# Antibody side chains at a helical site on a Vibrionales universal stress protein

This site on a universal stress protein from Vibrionales posed a problem of mixed chemistry. Its helices placed lysine and glutamate beside tyrosine, isoleucine and tryptophan, while nearby loops offered both aliphatic side chains and backbone polar groups. An antibody Fv had to cover the nonpolar surface without leaving charges and hydrogen-bonding groups cut off from water and unpaired. All structures and binding outcomes here were predicted from computed models of the complex, and none was measured.

Target sequence: MKYKHILVALDLSKESYILIDRAVSIAELTNAKVSFIHVDGTHGEIYPELVDIKSEPERKPLNEPSNTWLAEFQQYTDFPIESFWVGTGDLSNKVSMVVAENGIELIVCGHHHDFLSNIISYSRPLIQHSPIDILVVPLTS

Starting Fv: VH: QITLKESGPTLVKPTQTLTLTCTFSGFSTPIGDIDASWIRQPPGKALEWLASIYAYDLKLYNPSLKSRLTVTKDTSKNQVVLTMTNMDPVDTATYYCARIISESFAYWGQGTLVTVSS VL: DIQMTQSPSSLSTSVGDRVTITCRASQDPSKYLAWYQQKPGKAPKLLIYDITKLQSGVASRFSGSGSGTDFTFTISSLQPEDVATYFCQQSGPLTDTFGQGTKLEIK

Backbone model:
Amino acid sequence: MKYKHILVALDLSKESYILIDRAVSIAELTNAKVSFIHVDGTHGEIYPELVDIKSEPERKPLNEPSNTWLAEFQQYTDFPIESFWVGTGDLSNKVSMVVAENGIELIVCGHHHDFLSNIISYSRPLIQHSPIDILVVPLTS
Amino acid sequence: QITLKESGPTLVKPTQTLTLTCTFSGFSTPIGDIDASWIRQPPGKALEWLASIYAYDLKLYNPSLKSRLTVTKDTSKNQVVLTMTNMDPVDTATYYCARIISESFAYWGQGTLVTVSS
Amino acid sequence: DIQMTQSPSSLSTSVGDRVTITCRASQDPSKYLAWYQQKPGKAPKLLIYDITKLQSGVASRFSGSGSGTDFTFTISSLQPEDVATYFCQQSGPLTDTFGQGTKLEIK
């Protein structure tokens, strides 16, 4: 089974470039699409929806410094990025929405205890019919 | 005890290539998983970030110097290596290596002064 | 590129005094702002990271605060061993940038 669509969960740090490199390497081998997600949890859920800044490049869904990071992540790779979803609130909740709506088969993420346990709970019904893989890349920060 | 130590030439002629080595000791984390940077300080001036190398061989360079810089890890020797081409007298500085933790430079070497002159 | 401007460039005060050093970023660096101490002939030493967090082994008289583009480093009661130059640093998506430093002396 090869992946058709890979999702990269990004934090606003330089180590997130490692996650992008890993996902692109897998996508090149499997001919998969790659999409990004970032969820700002620092102020709770400010709005319930996700913004796809790839399809709406003039939207600035976060503060200026955060949007600068998002722009640099988008420009970092020459590999085509299908979508870049940006939201507020809980990462697991927003990732589960994207997975359900877009046929995501692999999630690439850094270590995050609450995210991993929560996303596994959300994925349980999908595992019986269409399992999702999670690749955790151990990051130093 | 955790230490970083810079080594390399202290005098370099203009146009030559500088190679500096940072040796890590006392860390329980393997060098492959250590994030590291090179930073320089010209005499009496501000610090200037040069390059960083992260786990999984991610490399970032100061855009103004990128064409002159290469950073690598030598895991067999617990070393991070900086190469800087086409040295000029304005590159005279103390060169430091540092370990990155949480986007900050948590541990520093003692520094090595590199003088570029004829 | 984020530019870091420190003030004052030098400061002379008495043991026991409260010391305040400010750093202004040209753009909000989010949480990635740090403060370093550098004594003559020595490497910088990290004191404060993520704006407010005290590095392990650093005395509690050192603190950091601020938000947006304005950040403050404070020594609550100056000690003789605190004579040094102090730098702020931000980490952006591509670059790390340092302030020009504040030289702290005792009267």

Numbering is sequential along each chain and follows no antibody scheme. Binder residues are labelled heavy or light, and all others belong to the target. Each design was compared with the parent sequence, meaning the best one up to that point.

## Design 1: heavy E103F

Variant heavy E103F was predicted to be strongly affinity-lowering. In the parent, heavy Glu103 of CDR-H3 lay against target Ser13 and Lys14 and hydrogen-bonded to the Lys14 backbone. Phenylalanine could offer neither that bond nor a negative charge near the lysine. This probably mattered, although the variant gave no reliable model in which to check. The swap was dropped.

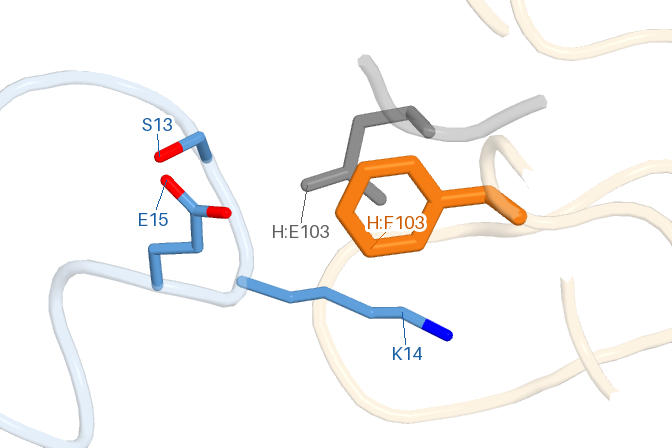
Heavy E103F near target Ser13, Lys14 and Glu15, with the old side chain in gray, the new one in orange and target residues in blue. Here and below, any dashes link polar atoms that lie close in one sampled model; the text counts only contacts that most of the models share.

## Design 2: heavy L60E

The complex bearing heavy L60E was predicted to be far looser than that of the parent sequence. Heavy Leu60 of CDR-H2 had rested against target Lys14 and Tyr17. The glutamate variant could not be placed with confidence. A nearby lysine might seem to invite an acid, but the result suggested that nonpolar contact was worth more here, and leucine stayed.

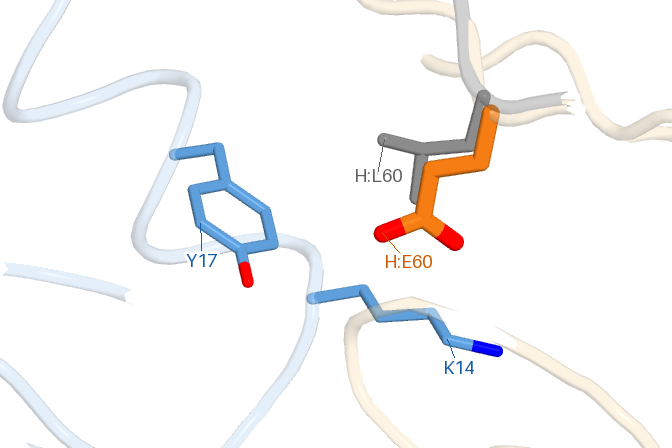
Heavy L60E laid onto the parent's pose, beside target Lys14 and Tyr17.

## Design 3: heavy Y56A and light P93V

As I read the prediction, heavy Y56A with light P93V was a large loss for binding. Heavy Tyr56 had covered target Ile18 and Val137 and hydrogen-bonded to the Pro138 backbone. Light Pro93 of CDR-L3 had fitted against target Thr68, Trp69 and Glu72, with its backbone bonded to Tyr17. Alanine removed an aromatic ring and its hydroxyl, while valine released proline's backbone constraint. No dependable pose emerged, and the loss could not be divided between the swaps. Neither was kept.

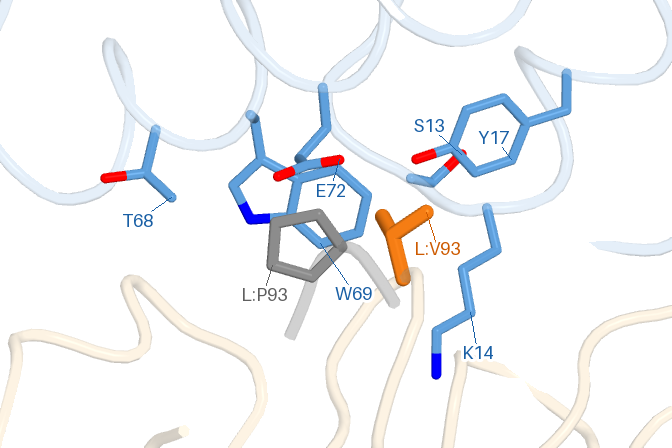
Light P93V laid onto the parent's pose, with target residues including Tyr17, Thr68, Trp69 and Glu72.

## Design 4: heavy D35H and light P93L

The variant combining heavy D35H and light P93L was computed to be affinity-lowering. Heavy Asp35 of CDR-H1 had bonded to target Thr140 but sat near the like charge of Glu15, whereas histidine hydrogen-bonded to both. Light Leu93 still touched Thr68 and Trp69, but lacked proline's Glu72 contact and backbone bond to Tyr17.

The neighbours shifted too. Light Leu94 gained contact with Tyr17, and a backbone bond to Lys14 passed from light Gly92 to light Thr95. Heavy Tyr54 lost Glu15, and heavy Leu60 lost Tyr17. Disturbing CDR-L3 may have outweighed any relief of charge repulsion, but neither swap was tested alone. Both were dropped.

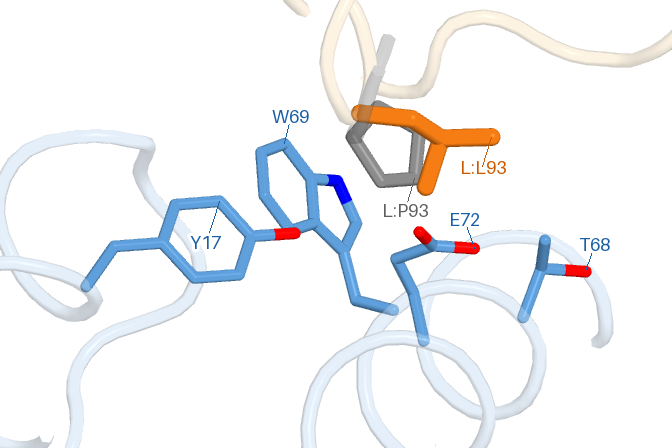
Light P93L beside target Tyr17, Thr68, Trp69 and Glu72.

## Design 5: heavy Y56I and heavy E103L

With heavy Y56I and heavy E103L, the complex was expected to be much looser than with the parent sequence. Both original side chains had hydrogen-bonded to target backbone, heavy Tyr56 at Pro138 and heavy Glu103 at Lys14. Their aliphatic replacements had no polar groups to do so. That was a plausible cause, but the binding geometry was uncertain and the two effects were inseparable. The parent was retained.

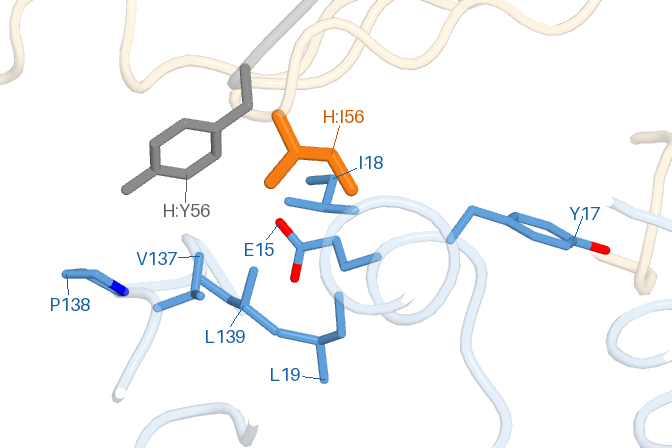
Heavy Y56I laid onto the parent's pose, with target residues including Ile18, Val137 and Pro138.

## Design 6: light P93Y

The way I saw it, light P93Y was a large predicted loss for binding. Proline had tucked a compact ring against target Thr68, Trp69 and Glu72. Tyrosine brought more bulk and a freer backbone, either of which might have spoiled the fit of the loop. Its own contacts could not be established, and it was set aside.

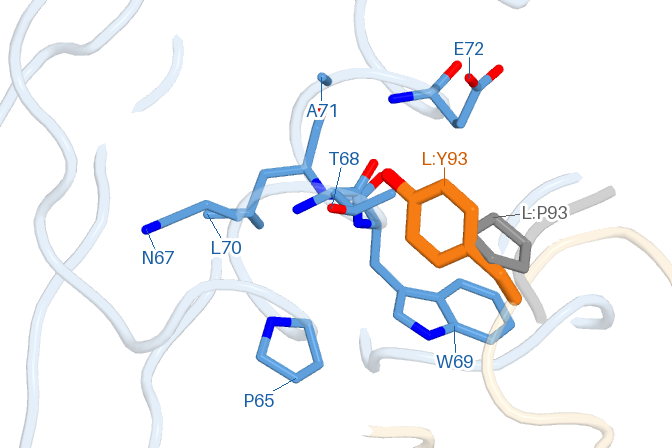
Light P93Y laid onto the parent's pose, with target residues including Pro65, Thr68, Trp69 and Glu72.

## Design 7: light P93W

Variant light P93W was modelled as sharply affinity-lowering. It yielded no trustworthy arrangement to replace proline's contacts and backbone bond to target Tyr17. As with tyrosine, offering an aromatic ring near target Trp69 apparently did not make up for the loss of proline, which stayed.

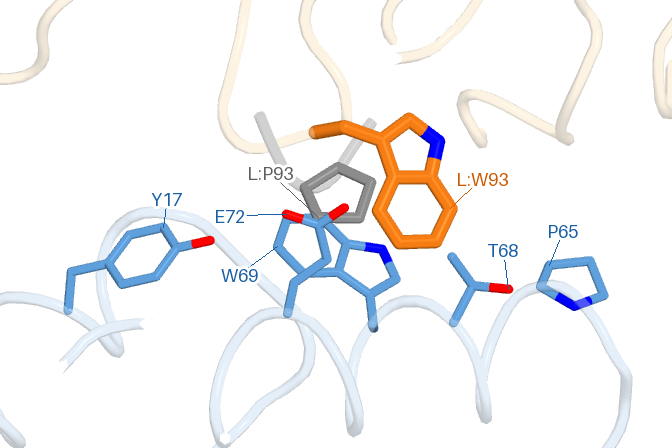
Light P93W with target Tyr17, Pro65, Thr68, Trp69 and Glu72.

## Design 8: light Y32L

The complex carrying light Y32L was computed to be far looser than the parent's. Light Tyr32 of CDR-L1 had touched target Leu12 and Trp69 and hydrogen-bonded to the Leu12 backbone. Leucine, shorter and without a hydroxyl, made no lasting contact. Across the interface, heavy Asp35 lost its bond to Thr140 and heavy Tyr54 left Lys14 and Glu15, suggesting that light Tyr32 helped seat the whole Fv. The tyrosine was kept.

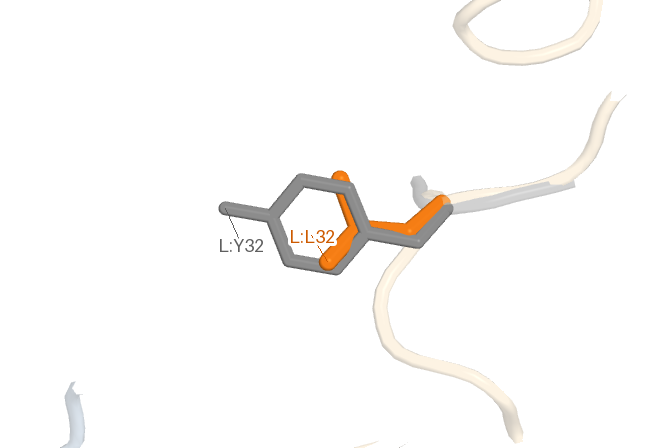
Light Y32L with the parent binder laid onto the new pose, and no target residue near enough to draw.

## Design 9: heavy A55I

I read heavy A55I as a predicted gain for binding. Heavy Ala55 of CDR-H2 had only grazed target Ile18, whereas isoleucine reached Ile18, Leu139 and Thr140. The larger branched side chain seemed to fill spare room between the helix and the target's C-terminal loop, at no cost in side-chain hydrogen bonds. This design became the parent sequence.

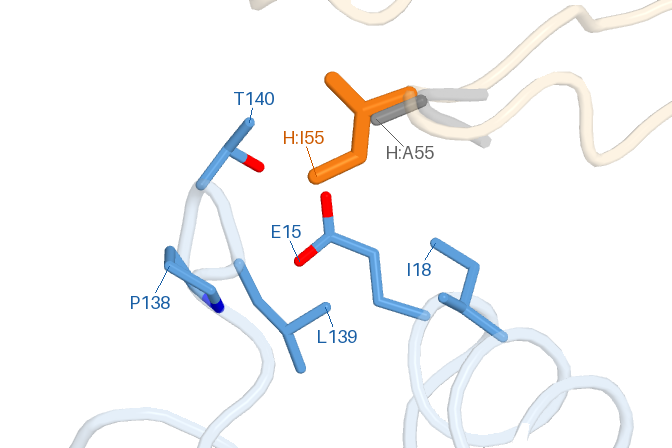
Heavy A55I among target Glu15, Ile18, Pro138, Leu139 and Thr140.

## Design 10: heavy Y56I and light T95D

The variant pairing heavy Y56I with light T95D was predicted to be strongly affinity-lowering. Heavy Ile56 held on to target Ile18 but gave up Val137 and the bond to the Pro138 backbone. Light Thr95 had scarcely reached Lys14, and aspartate bonded to it through the binder's backbone without forming a salt bridge. The lost tyrosine contacts were the more visible explanation, though a cost from the added charge could not be excluded. Neither swap went forward.

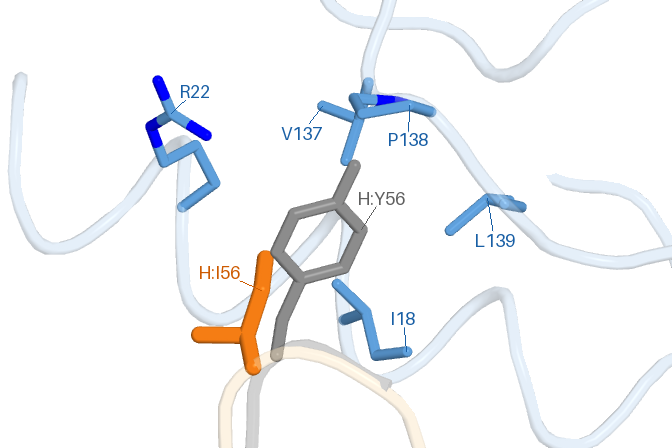
Heavy Y56I with target Ile18, Arg22, Val137, Pro138 and Leu139.

## Design 11: light P93S

The complex bearing light P93S was expected to be much looser than that of the parent sequence. In this parent, light Pro93 met target Trp69 and Glu72 and kept its backbone bond to Tyr17. The serine variant had no convincing binding geometry and was dropped. Since a small residue also fared poorly, excess bulk could not alone explain the results at this position.

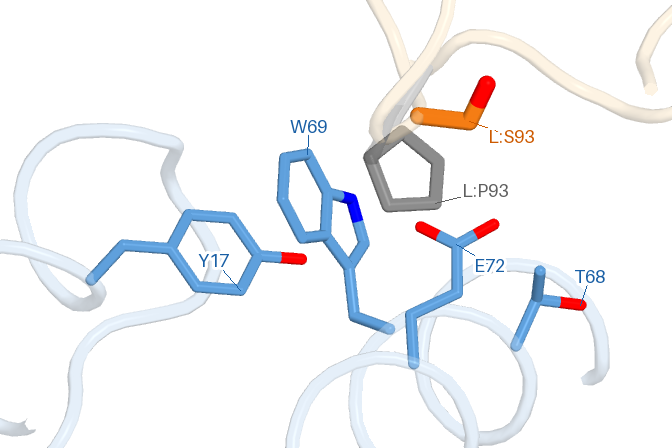
Light P93S near target Tyr17, Thr68, Trp69 and Glu72.

## Design 12: light S30Y

To my eye, light S30Y was a gain for modelled binding. Light Ser30 of CDR-L1 had touched target Pro65, and tyrosine lay against Leu12 instead. Its ring probably covered more nonpolar surface, next to the patch already held by light Tyr32. The swap joined heavy A55I in the parent sequence.

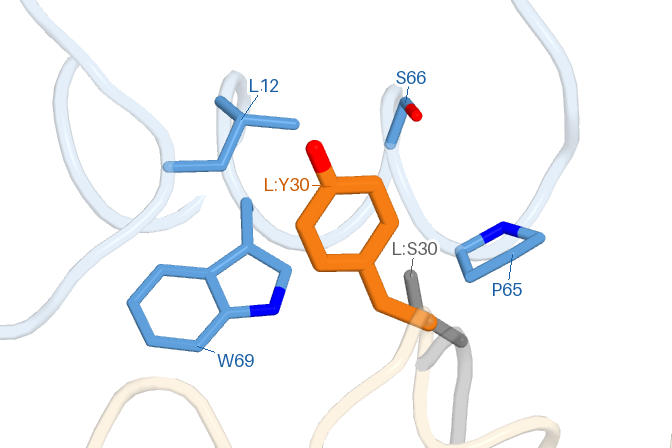
Light S30Y with target Leu12, Pro65, Ser66 and Trp69.

## Design 13: light P93S alongside light Tyr30

On the updated parent, variant light P93S was again computed to be strongly affinity-lowering. Serine's backbone bonded to target Lys14 instead of Tyr17, and proline's contacts with Trp69 and Glu72 disappeared. Lys14 lost its salt bridge to heavy Glu103 and its bond to the light Gly92 backbone, while light Leu94 left Glu72. These changes suggested that proline held CDR-L3 in a shape on which several contacts depended. It was retained.

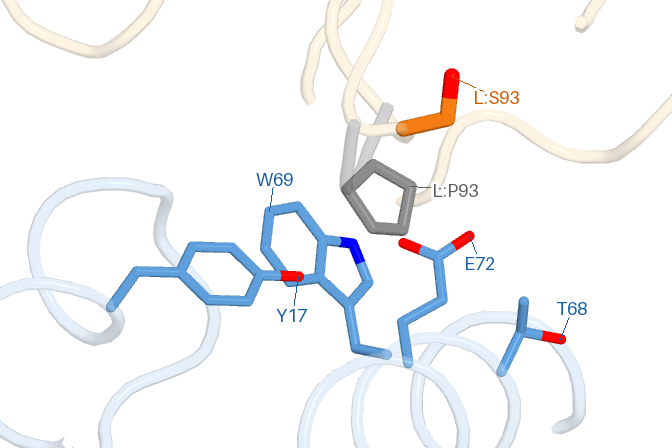
Light P93S beside target Tyr17, Thr68, Trp69 and Glu72.

## Design 14: light D96S

The complex with light D96S was predicted to be about as tight as the parent's. Light Asp96 had formed a salt bridge with target Lys14, and serine made no consistent contact, so the contacts alone did not explain the result. Perhaps the lysine's other partners, including heavy Glu103, made this bridge dispensable. The parent sequence kept aspartate.

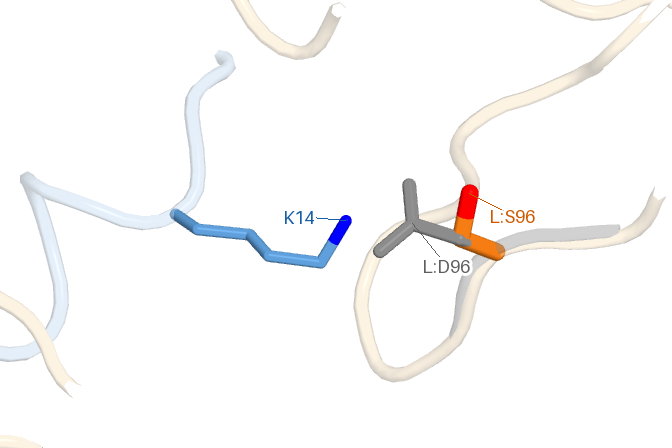
Light D96S beside target Lys14.

## Design 15: heavy G32E and heavy D35N

In my reading, heavy G32E with heavy D35N was a predicted gain for binding. Heavy Asn35 preserved the hydrogen bond to target Thr140 and added one to Glu15, where aspartate had faced a like charge. A neutral amide of similar size can donate such a bond, making this the likelier source of the gain. Heavy position 32 had no persistent target contact as either glycine or glutamate, but an indirect contribution was not ruled out. Both swaps were kept.

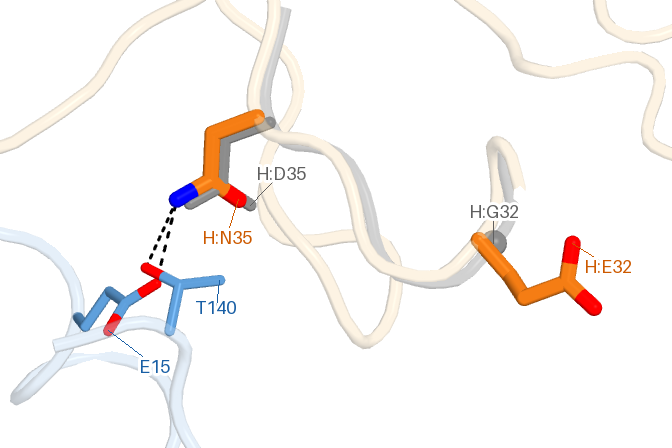
Heavy D35N and heavy G32E, with target Glu15 and Thr140.

## Heavy G32E, D35N and A55I with light S30Y

Design 15, carrying these four swaps, was the best overall. It was predicted to bind far better than the starting Fv, and its interface was modelled with confidence.

Final Fv: VH: QITLKESGPTLVKPTQTLTLTCTFSGFSTPIEDINASWIRQPPGKALEWLASIYIYDLKLYNPSLKSRLTVTKDTSKNQVVLTMTNMDPVDTATYYCARIISESFAYWGQGTLVTVSS VL: DIQMTQSPSSLSTSVGDRVTITCRASQDPYKYLAWYQQKPGKAPKLLIYDITKLQSGVASRFSGSGSGTDFTFTISSLQPEDVATYFCQQSGPLTDTFGQGTKLEIK

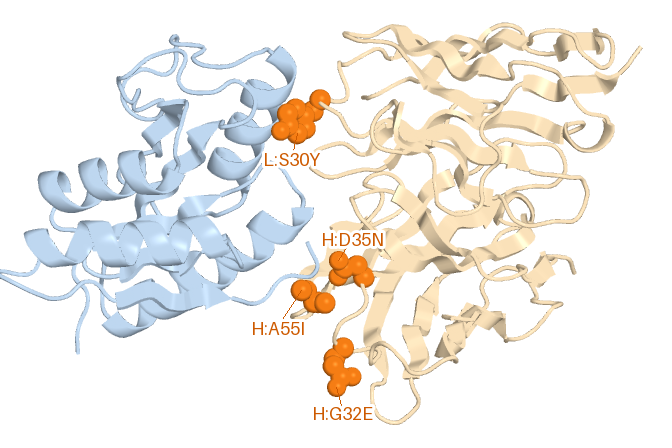
The whole final complex, with the target in pale blue, the binder in pale orange and side chains that differ from the start as orange spheres.

## What the predictions favored

Around target Lys14, the predictions favored a mix of polar and nonpolar partners. Heavy Glu103 supplied a charge and a bond to the target backbone, light Ser91, Gly92 and Thr95 added hydrogen bonds, and heavy Tyr54 and Leu60 lay alongside. The acid at light 96 appeared optional. Beside Glu15, the best design had a neutral hydrogen-bond donor at heavy 35, tested only together with heavy G32E.

On the nonpolar patches, the models preferred isoleucine at heavy 55 against Ile18 and Leu139, and tyrosine at light 30 against Leu12. They also favored tyrosines at light 32 and heavy 56, each combining ring contact with a bond to target backbone, although heavy 56 was only changed in paired swaps. At light 93, no design with a replacement matched its proline-bearing parent.

The changes to avoid, on these predictions, were replacing that proline, putting an acid at heavy 60, and trading side chains that bonded to target backbone for purely hydrophobic ones. Added bulk was favored where a small residue had nonpolar target surface within reach and no hydrogen bond to lose.